The starting design was a 66-residue minibinder modelled against the cell shape determination protein CcmA from Thauera. It sat along the target's strands, pairing backbone to backbone as if to extend their sheets.

Target sequence: MTQYQDWEAGSLIIGEGVRLNGKIEAPGTVLVNGAIDGDISAQDIRIGASGRVSGSLSGQNIDLAGQAGQSIAAVKHLVIRSGATVTGNIKYQTIEIESGARIEGSLESNDRVERPKASNLMRG

Starting design: QPGAHLYIPSLNEEKTREFEEIQREFYAPSDTLEIDVELKQPTPDDLNLRLIFKDGDRERTFEFTQ

Modelled complex:
Amino acid sequence: MTQYQDWEAGSLIIGEGVRLNGKIEAPGTVLVNGAIDGDISAQDIRIGASGRVSGSLSGQNIDLAGQAGQSIAAVKHLVIRSGATVTGNIKYQTIEIESGARIEGSLESNDRVERPKASNLMRG
Amino acid sequence: QPGAHLYIPSLNEEKTREFEEIQREFYAPSDTLEIDVELKQPTPDDLNLRLIFKDGDRERTFEFTQ
């Protein structure tokens, strides 16, 4: 029995020694232990310690243990593990960074709470 | 799964066997599988990919929808 057979439909697992070029859109989880040059859009994205993605990551939850760039957009939660190297534009709602992670670029929290504008304050 | 470096867990058994056979054929002497990926139709509800396995002077395409 293999652990990979329990993954949900619409998932993709890229092992070591695999080099993919292009764009991946998957409704489930994409686990990367190999190399990807291009874009990944999925519900969950996991980049293992041996994984490397050069391009854009877009997902609900993103977990990075390897190398990632140039653009990371986690709609909900982003985890950057110790040993990870992440570069470029990084967007998230919430983020967890383990000690030892290397991050270079911009971090931007997507705060969805609307705030009242103060431009129309009454003046007495 | 023996000899597989790319796994698509949702494939049925017959498609999995076909996929693994292609991978073994293109598993390069350099221990690297080079694969181009094309979206067949953008469908956010399904995994719908065209995989183009490359071996220098050969290409072989595997398509699936899950």
């Amino acid at each position: 029995m293999t652990q990979y057979q329990d993954w949900e439909a619409g998932s993709l697992i890229i092992g070591e020694g695999v080099r993919l070029n292009g764009k991946i859109e998957a409704p489930g989880t994409v686990l990367v232990n190999g190399a990807i040059d291009g874009d990944i859009s999925a519900q969950d994205i996991r980049i293992g310690a041996s994984g490397r993605v050069s391009g854009s990551l877009s997902g609900q939850n993103i977990d990075l243990a390897g190398q990632a760039g140039q653009s990371i957009a986690a709609v909900k939660h982003l985890v950057i593990r110790s040993g990870a190297t992440v570069t470029g534009n990084i967007k998230y709602q919430t983020i967890e960074i383990e000690s030892g992670a290397r991050i270079e670029g911009s971090l931007e929290s997507n705060d969805r709470v609307e705030r009242p504008k103060a431009s129309n304050l009454m003046r007495g | 799964q023996p000899g597989a470096h790319l796994y698509i867990p949702s494939l049925n058994e017959e498609k999995t066997r076909e996929f693994e056979e292609i991978q073994r054929e293109f598993y390069a002497p350099s221990d690297t599988l080079e694969i181009d990926v094309e979206l067949k139709q953008p469908t956010p509800d399904d995994l719908n990919l065209r995989l183009i396995f490359k071996d220098g002077d050969r290409e072989r395409t595997f398509e699936f929808t899950q």

In the binder's first strand, Y7 hydrogen-bonded to the backbone of target I13, while L6 and I8 lay against target L12. In its second strand, L33, I35 and V37 paired with the backbone of target G17, R19 and N21 and covered target V18 and L20. All structures and outcomes described here were computed by structure prediction, and none was measured in a laboratory. Each round mutated the best design so far, called the parent sequence.

In the first round, P9H produced weaker predicted binding than the parent sequence. Binder P9, in the loop after the first strand, had rested against target W7, S11 and I13. The variant could not be placed reliably, so its contacts were unknown, but a larger, polar ring may have fitted this spot poorly.

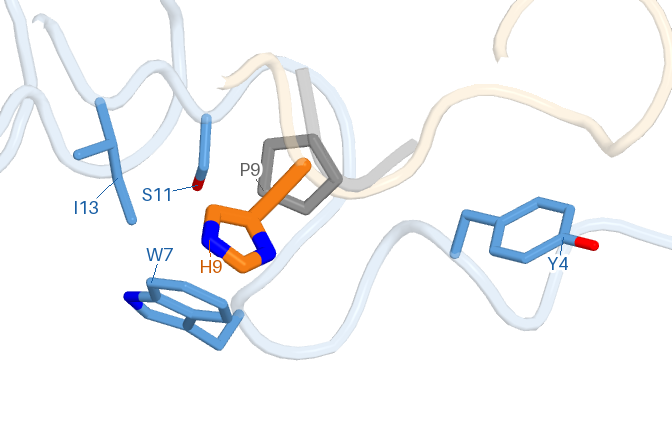
P9H beside target Y4, W7, S11 and I13, with the old side chain in gray, the new one in orange and target residues in blue. In every panel, a dashed line is a polar contact in that particular model; the text counts only contacts that most of the models share.

The next round evaluated D36G/D46N, which was predicted to bind more weakly than the parent sequence. Binder D36 had hydrogen-bonded to target N21, whereas D46 only grazed target E25 and P27. No dependable complex emerged. Glycine removes a polar side chain and tends to destabilize strands, but its effect could not be separated from that of D46N.

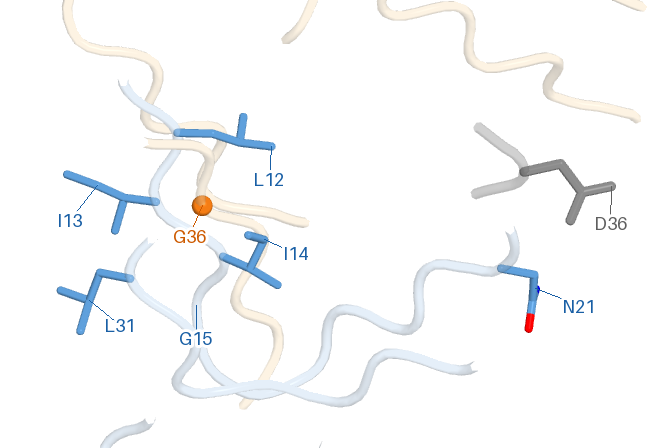
D36G overlaid on the parent's pose, with target L12, I13, I14, G15, N21 and L31.

With L39A, predicted affinity increased, and the variant became the parent sequence. The leucine, in the binder's second strand, had leaned on target K23 and E25, while alanine hardly reached K23. Elsewhere, binder A4 gained contact with target G17 and V18, and binder L49 with target L12. Trimming a side chain that lay against charged residues may have let this particular design settle differently.

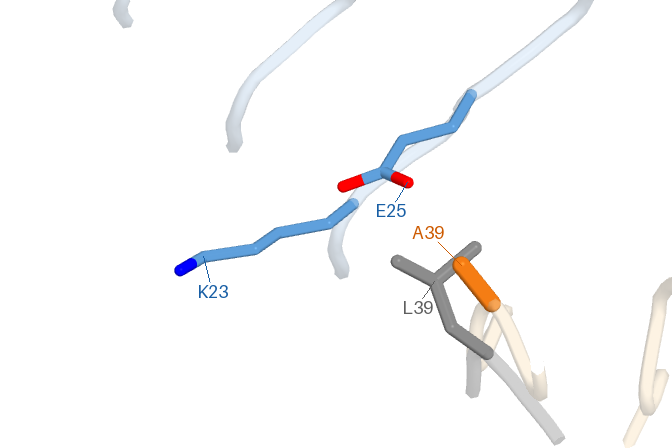
L39A beside target K23 and E25.

H5S, compared with the parent sequence, gave looser predicted binding. Histidine and serine at this binder loop position made the same backbone hydrogen bond to target G15, so the contacts did not explain the difference.

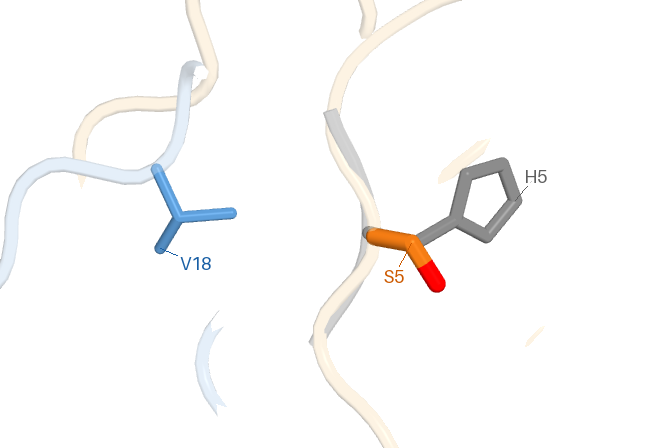
H5S near target V18.

The L6T/E34A/D45G/L49Y variant was predicted to bind far more weakly than the parent sequence, and its position on the target was uncertain. Binder L6 had covered target L12 and I14, and binder L49 had also met L12. Binder E34 had only brushed target R19 and N21, and D45 target P27. Bringing hydroxyl groups to a nonpolar patch was a plausible cost, although no mutation was isolated.

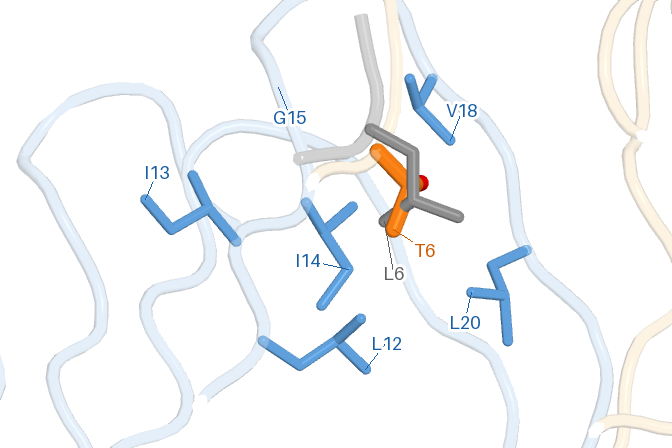
L6T among target L12, I13, I14, G15, V18 and L20.

With A4P/P9A/E21R/V37I, predicted affinity rose sharply, and all four mutations passed into the parent sequence. Binder I37 kept valine's contacts with target L20, N21 and I24, and added contact with G22 and a backbone hydrogen bond to K23. Further along, binder A39 now paired with the backbone of target K23 and E25. Isoleucine retains the branching that suits a strand while offering more nonpolar surface.

At binder position 9, alanine gave up contact with target W7 but formed a backbone hydrogen bond to target S11, plausibly through the amide hydrogen that proline lacks. Histidine has that hydrogen too, so small size may also have mattered. Binder S10 gained a bond to the backbone of target G10. Binder P4 touched target G17 and V18 as alanine had, and position 21, in the helix, stayed off the interface. Binder L6 lost target L12, and L47 lost target G10 and A26. Longer backbone pairing probably outweighed these losses, but no single mutation could be credited.

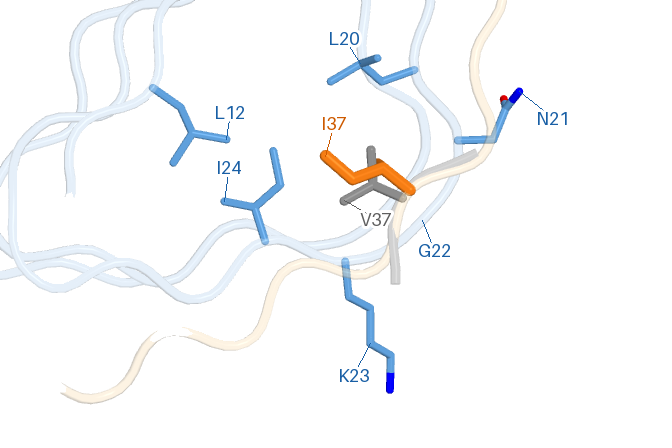
V37I among target L12, L20, N21, G22, K23 and I24.

E38Q/P44M produced much looser predicted binding than the parent sequence, with no trustworthy pose. Binder E38 had made only glancing contact with target K23, while the loop residue P44 had rested on target P27. The loss of a charge near the lysine or of proline's rigidity could have been responsible.

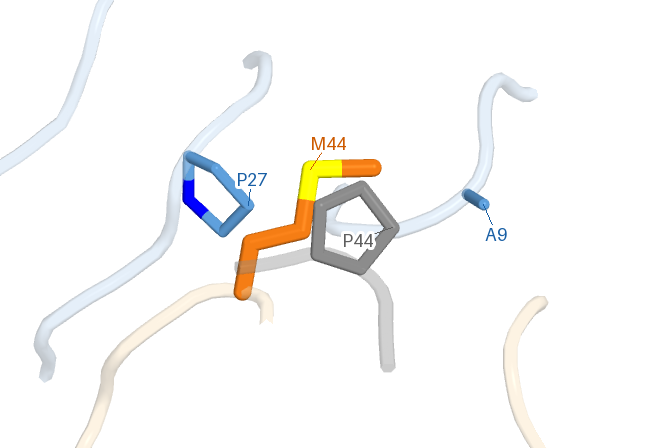
P44M overlaid on the parent's pose, with target A9 and P27.

The following round evaluated S10L/P44D, which was expected to bind far more weakly and again could not be placed reliably. Leucine lacks the hydroxyl with which binder S10 may have held the backbone of target G10, and aspartate brought a charge to the position facing target P27. Both replacements of P44 had thus accompanied large predicted losses, though neither was tested alone.

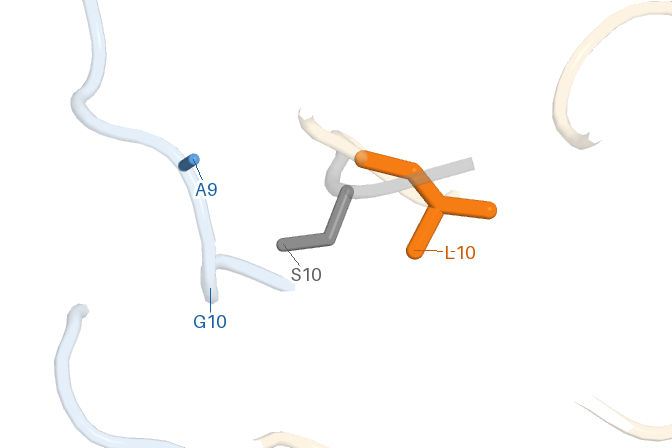
S10L beside target A9 and G10.

With L33N alone, predicted affinity fell steeply, and the binding geometry was unresolved. Binder L33 had covered target V18 while its backbone bonded to target G17 and R19. Asparagine is similar in size and could in principle make the same backbone bonds, which suggested that the pairing depended on a nonpolar side chain.

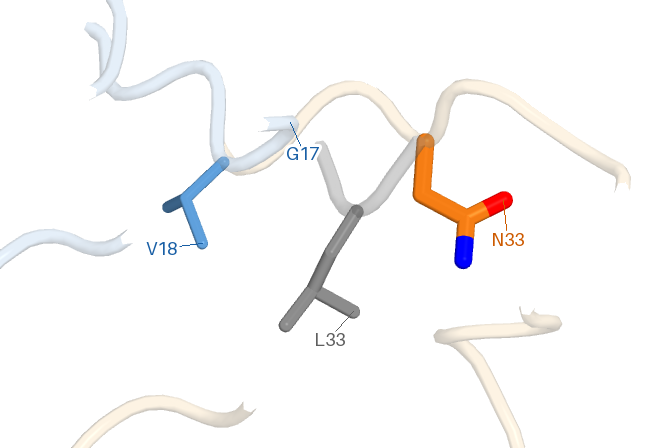
L33N overlaid on the parent's pose, with target G17 and V18.

I35Y/D36Y gave far weaker predicted binding than the parent sequence. Binder I35 had lain against target L20 and paired with target R19 and N21, and binder D36 had hydrogen-bonded to N21. No credible complex was obtained; adjacent aromatic rings may have been too bulky for the middle of the paired strand.

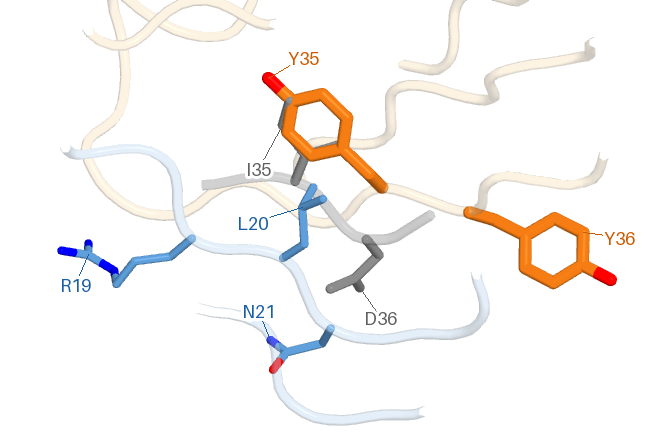
I35Y/D36Y beside target R19, L20 and N21.

The S10P/L33I/I35V/I37E variant was also predicted to bind far more weakly, without a reliable pose. The binder's mutations at 33 and 35 kept nonpolar side chains opposite target V18 and L20, but I37E put a charge where isoleucine had met target L20 and I24. S10P removed the serine that bonded to target G10. Burying a carboxylate is costly, making I37E a likely but unproven contributor.

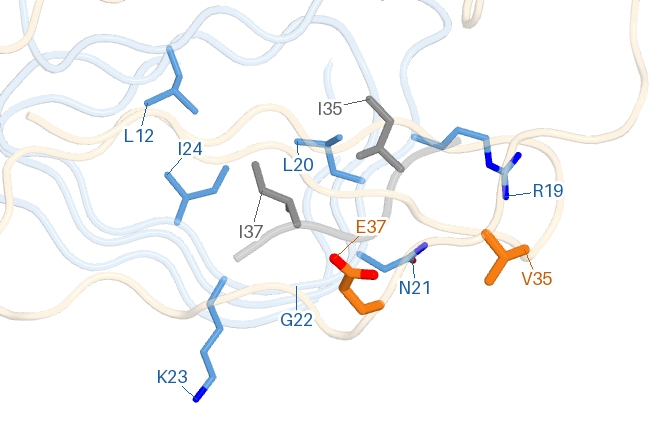
I37E/I35V overlaid on the parent's pose, with target L12 and R19 through I24.

With Y27A/A39L, predicted affinity increased, and both mutations were carried forward. Binder position 27, in the helix, had no lasting target contact before or after. The restored L39 kept alanine's backbone bonds to target K23 and E25 and added contact with target L12 and I24. In the starting design, the same leucine had lain against K23 and E25 instead. Its value therefore seemed to depend on context: with the strand pairing extended, it reached nonpolar partners. A contribution from Y27A could not be excluded.

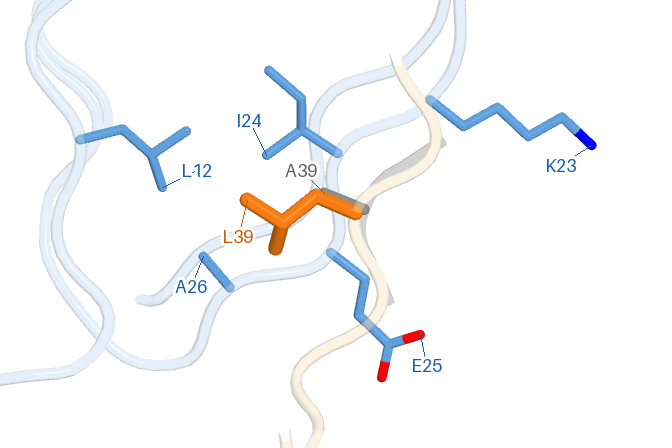
A39L among target L12, K23, I24, E25 and A26.

P4V/I8L/E20G/E34D produced much looser predicted binding than the parent sequence and no dependable placement. Binder P4 had contacted target G17 and V18, and I8 target L12, while E34 skimmed target R19 and E20 lay off the interface. Altered shape at the nonpolar contacts or a helix weakened by glycine might have been the cause.

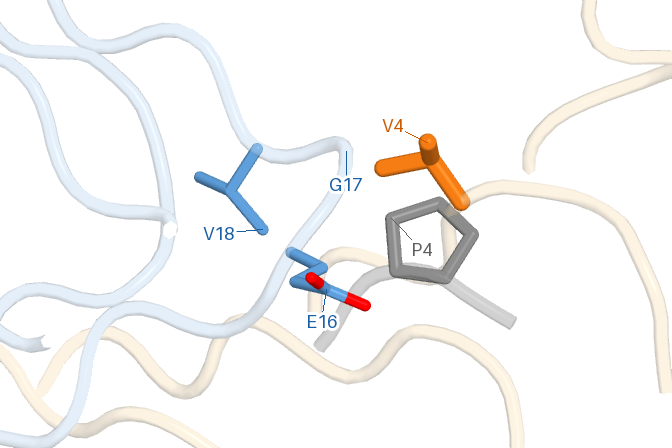
P4V overlaid on the parent's pose, with target E16, G17 and V18.

Next came E20H/E34S/E38M/Q41R, which was predicted to bind far more weakly and left the pose in doubt. Binder Q41 had bonded to the backbone of target E25 and lain against target P27. Of the binder's glutamates, E20 had no persistent contact, and E34 and E38 only brushed target R19 and K23. Together the mutations made the binder more positive, which may have been unfavorable near those basic residues.

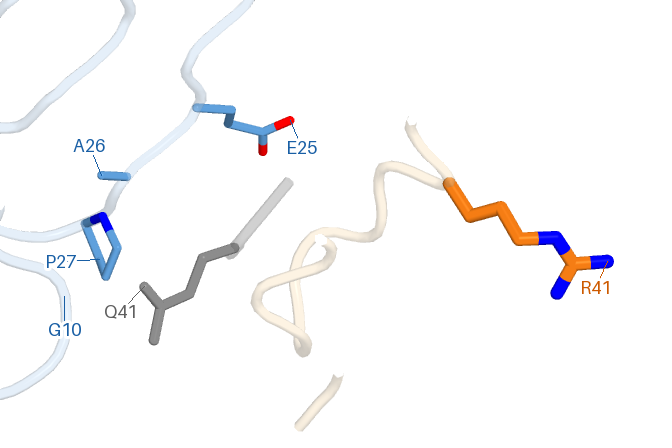
Q41R overlaid on the parent's pose, with target G10, E25, A26 and P27.

With Q41N, predicted affinity stayed about the same, and the parent sequence was retained. The shorter amide preserved the backbone bond to target E25 and the contact with target P27, so glutamine's extra length appeared unnecessary.

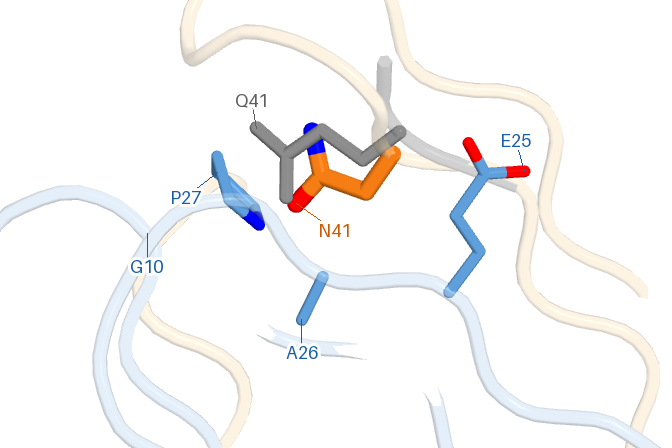
Q41N beside target G10, E25, A26 and P27.

T32Y/L39D gave far looser predicted binding than the parent sequence. Binder Y32 made fuller contact with target G17 than threonine had, but D39 lost leucine's contacts with target L12 and I24 and its backbone bonds to K23 and E25, merely grazing E25. Binder L6, I8 and S10 lost their hold on target L20, L12 and G10, respectively, although S10 now touched target A9 and L47 met target G10 and L12. A carboxylate facing nonpolar residues, close to an acidic one, probably disrupted the pairing, though it was not tested alone.

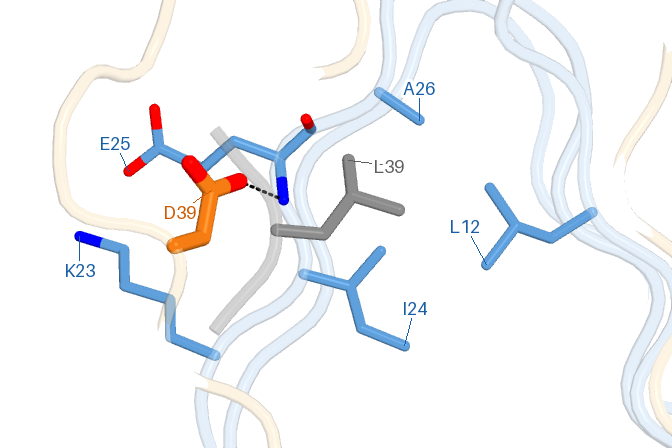
L39D among target L12, K23, I24, E25 and A26.

The best design overall came from the Y27A/A39L round. It differed from the start by A4P/P9A/E21R/Y27A/V37I, had a confidently modelled interface, and was predicted to bind far more strongly.

Final design: QPGPHLYIASLNEEKTREFERIQREFAAPSDTLEIDIELKQPTPDDLNLRLIFKDGDRERTFEFTQ

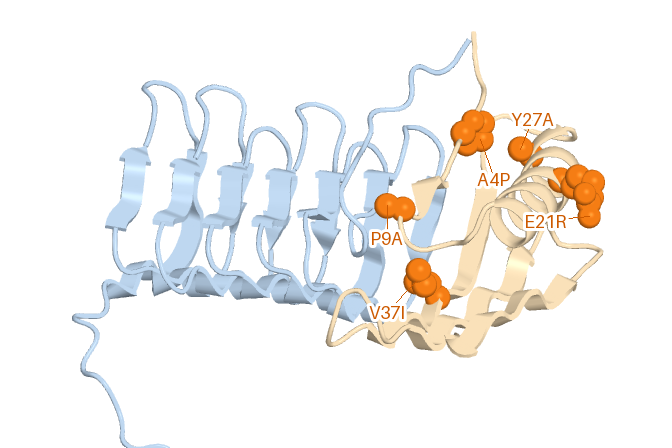
The final complex, with the target in pale blue, the binder in pale orange and side chains that differ from the start as orange spheres.

For this target, the predictions favored extended backbone pairing along two stretches: binder H5, Y7 and A9 with target G15, I13 and S11, and binder positions 33 to 41 with target G17 through E25. They favored aliphatic side chains at binder 6, 8, 33, 35 and 37, covering target L12, I14, V18, L20 and I24, with leucine at 39 once the pairing reached that far. At the margins, the preferred designs had histidine at 5, small residues at 9 and 10, either amide at 41, and prolines at 4 and 44. The clearest thing to avoid was a polar side chain at 33. Charges at 37 or 39, aromatic bulk at 35 and 36, and loss of D36 or P44 were also disfavored, although that evidence came only from combined mutations.